A binder for this site on a Barstar family protein from Mesorhizobium has to satisfy several kinds of chemistry at once. An exposed strand edge offers backbone hydrogen bonds, the leucines and isoleucines around it offer nonpolar surface, and nearby arginines and an aspartate carry charges that are costly to bury without a partner.

Target sequence: MKLAKIEELLCSTQAPHVIQLLRADDEFVHRLEAAGHSVVHLDGASMRAPSQAFVCFGAAFRFPSSVANYAGFEDWMRDLSWLNTPGAGWVVLIRNARHLLGGERSQRDTLLSSLAAIGGDWAKPVSQGEWWGRPAIPFHTLLIG

Starting design, a 73-residue minibinder: DDYEFLIELAELVLTDPERADELADEYGYEIVGYKREPDEDETTVIITIKHKSGAPPFSLFATFGKEEVEALQ

In silico complex, binder last:
Amino acid sequence: MKLAKIEELLCSTQAPHVIQLLRADDEFVHRLEAAGHSVVHLDGASMRAPSQAFVCFGAAFRFPSSVANYAGFEDWMRDLSWLNTPGAGWVVLIRNARHLLGGERSQRDTLLSSLAAIGGDWAKPVSQGEWWGRPAIPFHTLLIG
Amino acid sequence: DDYEFLIELAELVLTDPERADELADEYGYEIVGYKREPDEDETTVIITIKHKSGAPPFSLFATFGKEEVEALQ
Repeated sequence: MKLAKIEELLCSTQAPHVIQLLRADDEFVHRLEAAGHSVVHLDGASMRAPSQAFVCFGAAFRFPSSVANYAGFEDWMRDLSWLNTPGAGWVVLIRNARHLLGGERSQRDTLLSSLAAIGGDWAKPVSQGEWWGRPAIPFHTLLIG
Repeated sequence: DDYEFLIELAELVLTDPERADELADEYGYEIVGYKREPDEDETTVIITIKHKSGAPPFSLFATFGKEEVEALQ
């Protein structure tokens, strides 16, 4: 079966890692899950400040401890070793994205730049010796609404 | 509304790319590149834009059905 262009991208480790998707339906999300993606759902309306975003991501990704700043947030997001590795990669799906961080451009850009950098880091294999490494794994963030 | 701007931008890239450049500039963005990829029943528009403040670029994906494309001219 031929995949849509967006679905092909999400199965790859390639940029762009943060994507504004102007249309999506429940069937699209089901296809991603069926393909083996770990689709992590977040509500942009619930993340009106960076601290709320850190809490919401922490709950969704089950962070081992709370985070107070972008450095801690990024450290956990680059790790995720307490979770099962998805077969087709990670997809962070943020609905109501126009409300993310109160619609404040500077704060939105900071979070989205962080998520893009995280996606880029997941696109690189990590070697810590022969048995501590991990392969490159797709990681993309989709913004809807 | 920033979301309404992004929708309008995608529609303009489909129909009038020179006007899309003007709209992006008005909102403080530069269009880094775009693609229009028609298929049997739909057209996919992919736009990479960058805010002039220096934030990293990001991409918009929009899919327009055949009837939508005809309505937009």

Every structure and outcome described here is computed, and none rests on a binding measurement.

At the start, the binder's third strand pairs with the target's strand edge, with Ser59 and Phe61 bonding to the backbone at target Gln20 and Leu22. The binder's first helix lies against target Gln20, Leu22 and Arg98, while binder Asp2 and Glu68 form salt bridges with target Arg105 and Arg23, respectively. Mutations always refer to the binder. Each mutant is built on and compared with the reference, meaning the best design so far.

For D2Q/Y3F/F64L, the predicted verdict is a large loss. The mutant has no reliable placement on the target. In the reference, binder Asp2 pairs with target Arg105, Tyr3 rests on target Leu22, Arg98 and Gly145, and Phe64 lies against target Arg23. The mutations remove a charge, a hydroxyl and an aromatic ring together, so their effects cannot be separated.

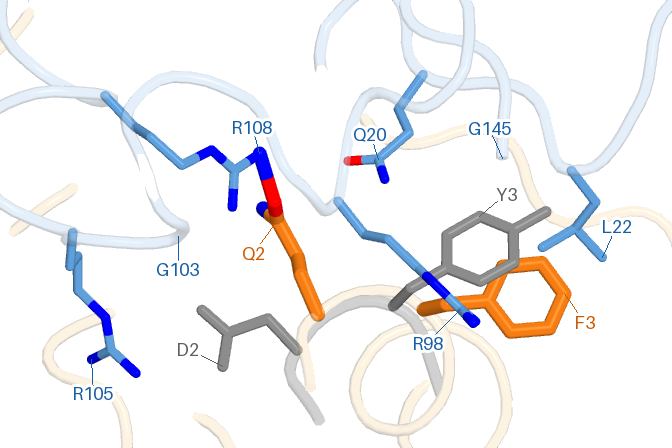
Y3F and D2Q near target Leu22, Arg98, Arg105 and Gly145, with old side chains in gray, new ones in orange and target residues in blue. In every panel, a dashed line is a polar contact in that particular model; the text counts only contacts that most of the models share.

Given T48W/F61R, the mutant is expected to bind far less well than the reference. No dependable complex emerges. Binder Thr48, in the second strand, has no stable target contact, whereas Phe61 sits against target Ile6, Leu9 and Ile19. A charge may be hard to accommodate on that nonpolar patch in this arrangement, though the bulky tryptophan could also contribute.

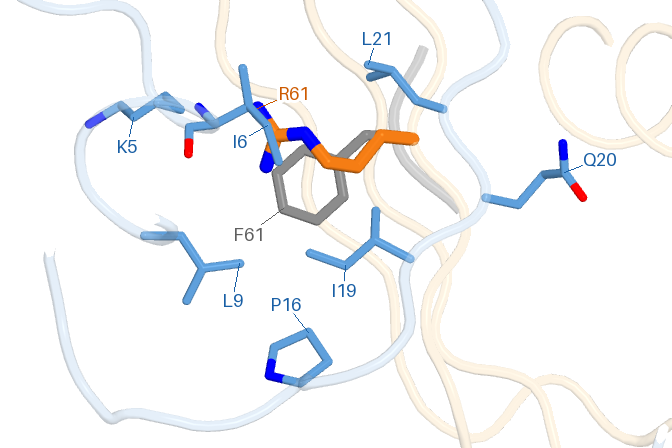
F61R laid onto the earlier design's pose, near target Ile6, Leu9 and Ile19.

The sequence containing A10Q/F61M is predicted to bind much more loosely. Its position on the target is uncertain. Methionine keeps binder position 61 nonpolar but lacks the ring's flat face, and glutamine enlarges a first-helix alanine that only grazes target Leu22. Either change could be responsible.

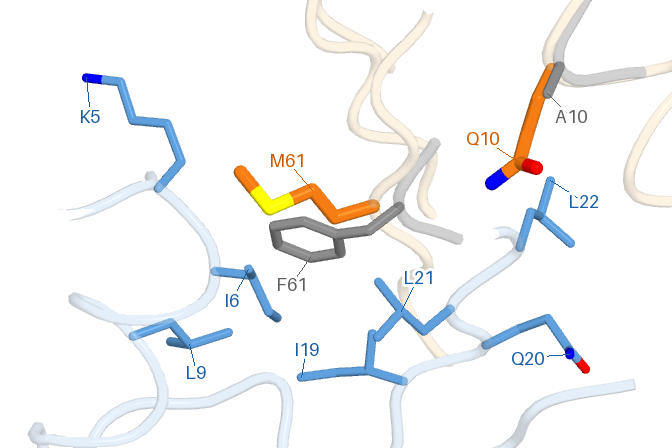
F61M and A10Q laid onto the earlier design's pose, near target Ile6, Ile19 and Leu22.

P56D is likely a major setback. The model cannot settle on a bound arrangement. Binder Pro56, in the loop before the third strand, merely brushes target Ser113, so lost contact explains little. Proline restricts the backbone, and it may hold this loop in a shape that presents the strand for pairing.

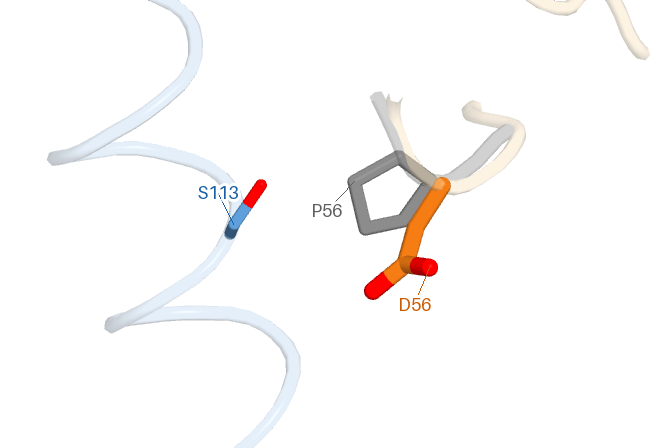
P56D laid onto the earlier design's pose, beside target Ser113.

With A10T/F61N, the binder is predicted to hold the target far less firmly. Again there is no trustworthy pose. Asparagine is small and polar, an unlikely substitute for binder Phe61 against target Ile6, Leu9 and Ile19, and the branched threonine may suit the first helix less than alanine does. Neither mutation is tested alone.

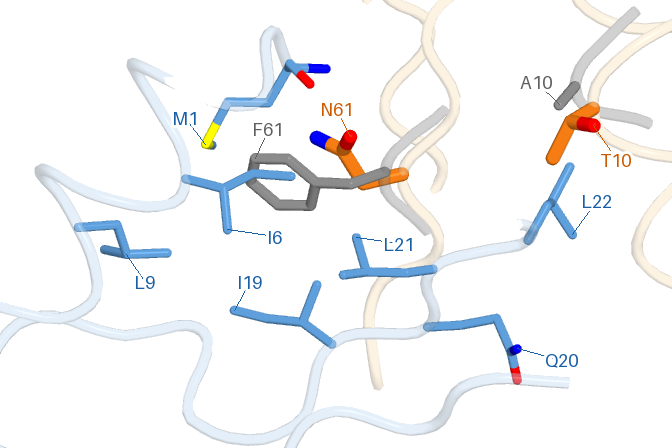
F61N and A10T near target Ile6, Leu9, Ile19 and Leu22.

For I46T/H51M/S59L, the computed verdict is a gain. This mutant becomes the reference. Binder Leu59 keeps the serine's contacts with target Pro16 and Gln20, adds packing against Ile19 and makes a backbone hydrogen bond to Val18. Binder position 51 shifts from target Arg105 to Asp109, and position 46 has no stable contact before or after.

The surroundings adjust too. Binder Tyr27 now lies against target Arg105, Tyr29 packs and hydrogen bonds with target Asp109, and Phe61 leaves target Leu9 and Ile19. Leucine seems well matched to the nonpolar surface beside the strand, but the gain belongs to the whole set.

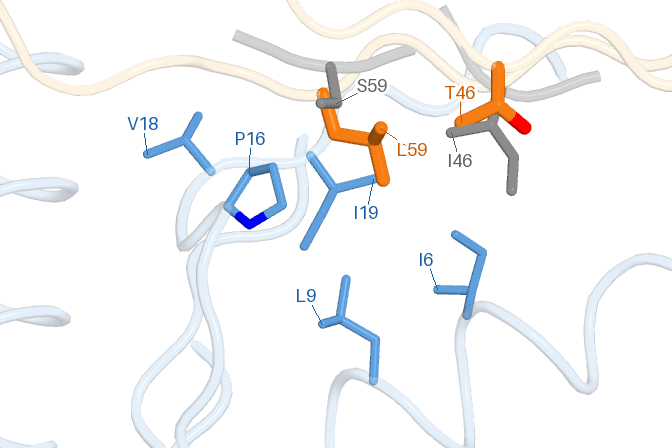
S59L and I46T near target Pro16, Val18 and Ile19.

Given D2W, the mutant is expected to surpass the reference in binding. It is carried forward. By this stage binder Asp2 only packs against target Arg105, with no salt bridge to give up. Tryptophan lies against target Arg108 instead, and binder Asp1 gains a salt bridge with target Arg98. These contacts apparently outweigh the hydrogen bonds that binder Tyr3 and Phe61 lose to the backbone of target Leu22.

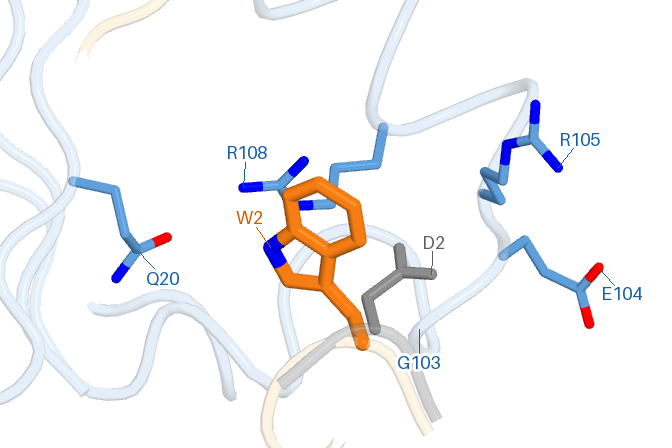
D2W near target Gln20, Arg105 and Arg108.

The sequence containing L59A is predicted to bind more loosely. Binder Ala59 retains the backbone bonds to target Val18 and Gln20 and still touches Pro16, but no longer reaches Ile19. Binder Phe61 picks up target Ile19 while losing Leu3. Since the strand pairing at position 59 survives, this single mutation suggests that leucine's nonpolar bulk matters in itself.

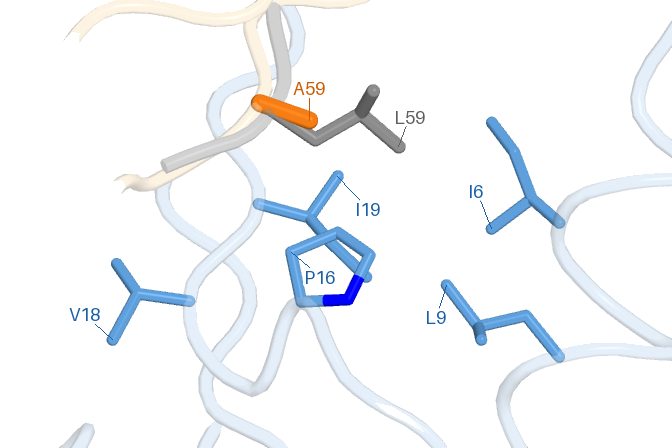
L59A near target Pro16, Val18 and Ile19.

F61R is likely an improvement. It joins the reference. Binder Phe61 has by now moved to lie against target Lys2, Leu3, Ile6 and Leu21. Arginine keeps the packing on Leu3 and Leu21 and the backbone bond to Gln20, and adds a hydrogen bond to the backbone of target Met1. Binder Glu37 and Thr46 also bond to that backbone, while Glu37 gives up its salt bridge with target Lys5.

Arginine's aliphatic stem can cover nonpolar residues while its tip finds a polar partner. The same mutation fared very poorly alongside T48W in the starting design. One plausible difference is that Leu59 now covers target Ile19, leaving position 61 a less oily environment.

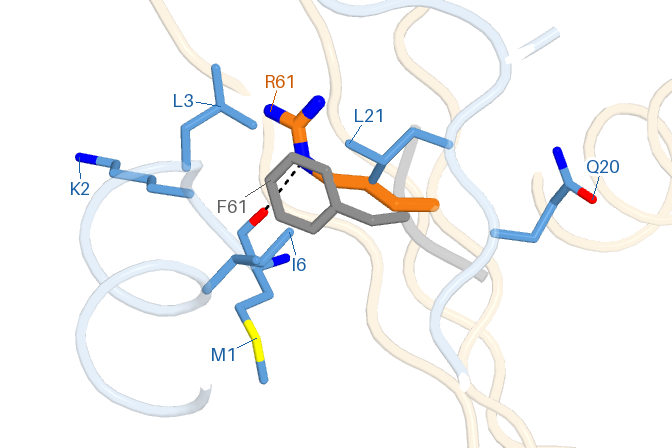
F61R near target Met1, Leu3, Gln20 and Leu21.

With T63D, the binder is predicted to hold the target about as firmly. The reference keeps Thr63, which at this stage has no stable target contact. The aspartate forms a salt bridge with target Arg23, but the attraction may only just repay the cost of stripping water from both charges.

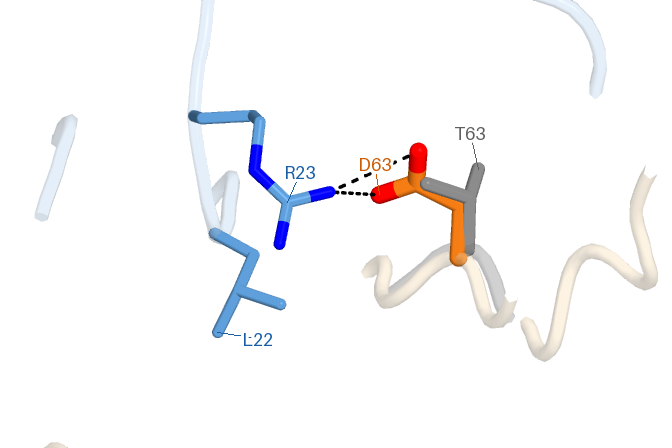
T63D beside target Leu22 and Arg23.

For L59Q/R61K, the predicted verdict is a large loss. The binder cannot be placed with confidence. Glutamine puts a polar amide where binder Leu59 touches target Met1, Pro16 and Ile19. Lysine preserves the charge of binder Arg61 but is shorter and lacks the guanidinium group, so it may miss the backbone of target Met1. The share due to each is unknown.

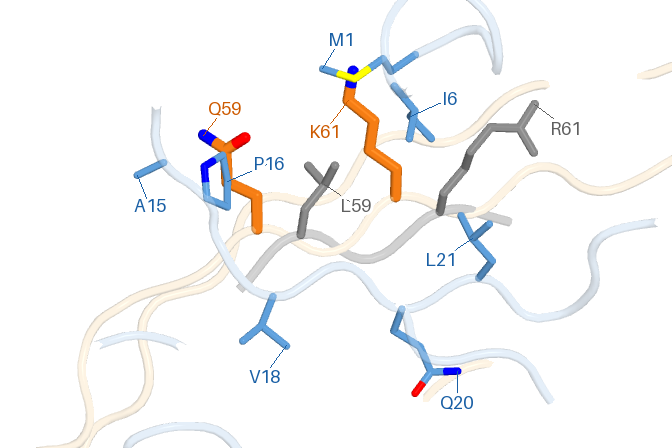
R61K and L59Q laid onto the earlier design's pose, near target Met1, Pro16, Gln20 and Leu21.

Given L6K, the mutant is expected to fall far short of the reference in binding. Binder Leu6, in the first helix, rests on target Gln20 and Leu22. Lysine keeps those contacts and adds hydrogen bonds to target Gln20 and the backbone of Gly145, while binder Tyr29 loses its packing on target Arg105. The contacts alone do not explain so large a drop. Partly burying a positive charge probably costs more than the new bonds return.

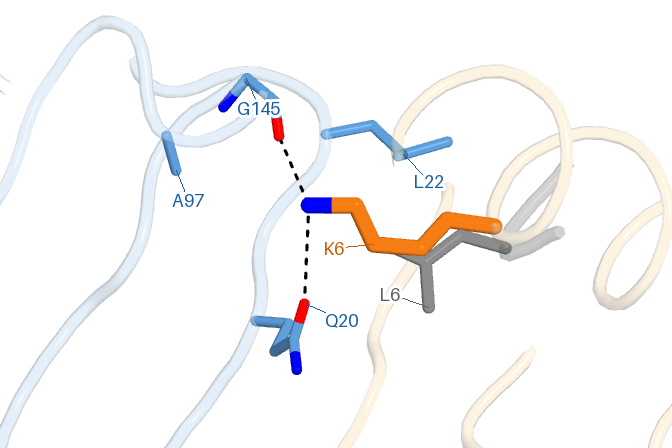
L6K near target Gln20, Leu22 and Gly145.

The sequence containing P57E/R61M is predicted to bind more loosely. Binder position 57 only skims target Pro16 with either side chain. Met61 packs against target Leu3, Ile6 and Leu21 and pairs with the backbone of Gln20 and Leu22, but loses arginine's hydrogen bond to Met1. That fits a useful role for the arginine tip, although removing a loop proline could also be the cause.

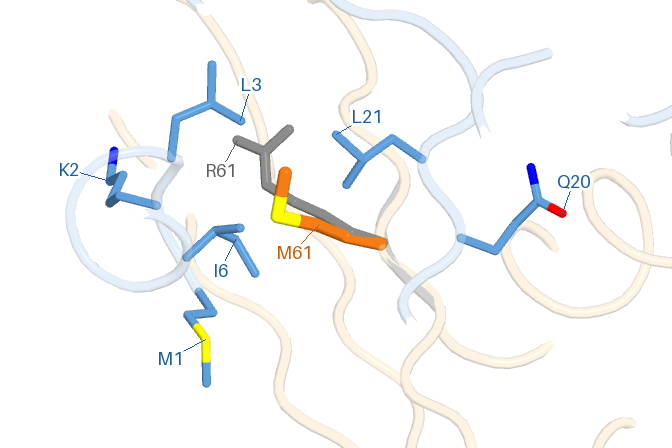
R61M near target Met1, Leu3, Ile6 and Leu21.

D1P/L6M/L60F is likely a major setback. No credible docked structure results. Binder Asp1 has no stable contact in this reference, but Leu6 and Leu60 both lean on target Gln20, and Leu6 also on Leu22. Reshaping both leucines might crowd that spot, though no single mutation can be blamed.

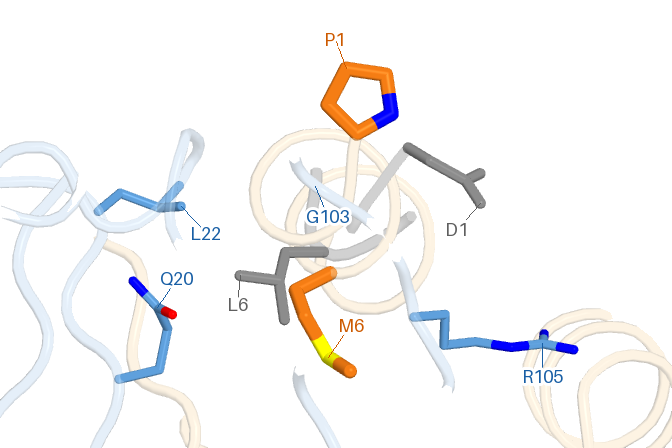
D1P and L6M laid onto the earlier design's pose, near target Gln20, Leu22 and Arg105.

With W2N/T48W, the binder is predicted to hold the target more firmly. Both mutations enter the reference. Binder Asn2 stays against target Arg108 but lacks the hydrogen bond that Trp2 has formed with target Gln20. Binder Trp48 reaches target Met1 and Pro16, where threonine makes no lasting contact, and binder Glu68 regains its salt bridge with target Arg23.

The new nonpolar packing is an appealing explanation, but it is not isolated from W2N. T48W and F61R, so unfavorable as a pair in the starting design, now coexist, which shows how much the background matters.

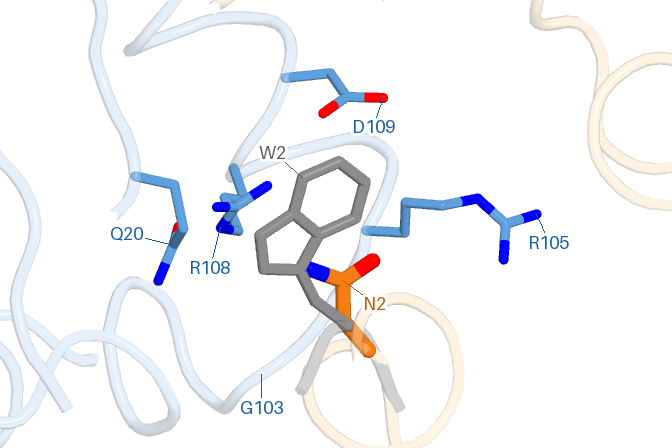
W2N near target Gln20, Arg105 and Arg108.

For G33D/P56D, the computed verdict is a large loss. Binder position 33, in the first strand, stays out of stable contact. Binder Pro56 now packs against target Ala116, whereas aspartate only brushes Ala15, His17 and Ala116. The salt bridge between binder Asp1 and target Arg98 also disappears.

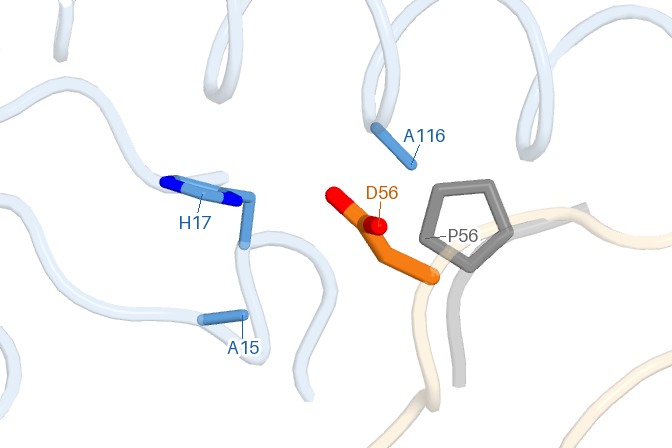
P56D near target Ala15, His17 and Ala116.

Given P56D alone, the mutant is expected to bind far less well than the reference. It has no reliable pose, so G33D is not needed for a large drop. Aspartate is unfavorable here whether binder Pro56 grazes target Ser113 or packs on Ala116, which points to loop shape or an unwelcome charge more than to any one contact.

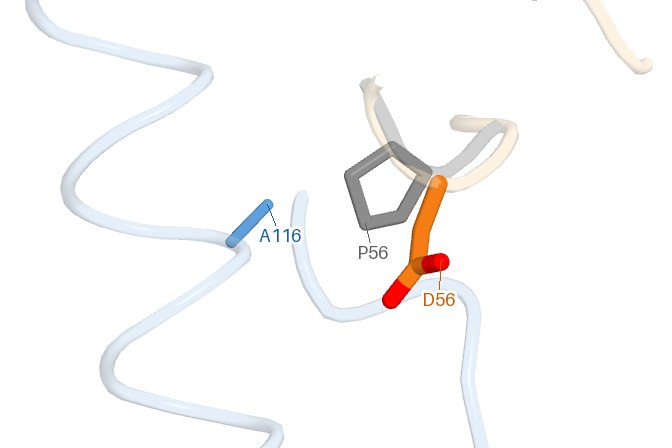
P56D laid onto the earlier design's pose, beside target Ala116.

The best design overall carries D2N/I46T/T48W/H51M/S59L/F61R. It is predicted to bind far better than the start, and its interface is modelled with confidence.

Final design: DNYEFLIELAELVLTDPERADELADEYGYEIVGYKREPDEDETTVTIWIKMKSGAPPFLLRATFGKEEVEALQ

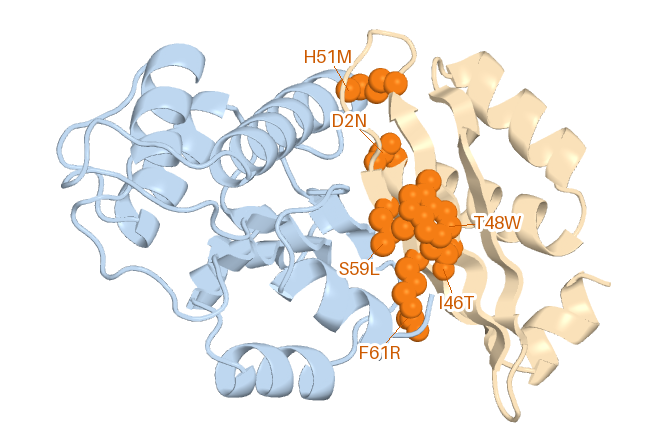
The whole final complex, with the target in pale blue, the binder in pale orange and side chains that differ from the start as orange spheres.

For this target, the predictions favor a binder strand paired with target Val18, Gln20 and Leu22, with side chains suited to the surface alongside. Binder position 59 does best with a sizeable nonpolar residue, leucine, over target Pro16 and Ile19. In that setting, position 61 favors arginine, its stem on target Leu3 and Leu21 and its tip at the backbone of Met1. Binder Thr46 and Trp48 add contacts to Met1, though neither is tested alone.

The predictions also favor keeping leucine at binder position 6, against target Leu22, and proline at position 56. Binder Tyr3, Tyr27, Tyr29 and Met51 cover the region around target Arg98, Arg105 and Asp109, but their individual worth is unknown. Position 2 accepts tryptophan or asparagine beside target Arg108.

The changes to avoid are lysine at binder position 6, aspartate at 56 and shrinking Leu59 to alanine. Extra polar contacts do not guarantee better predicted binding: a salt bridge from binder position 63 brings no clear gain, and new hydrogen bonds from position 6 accompany a large loss.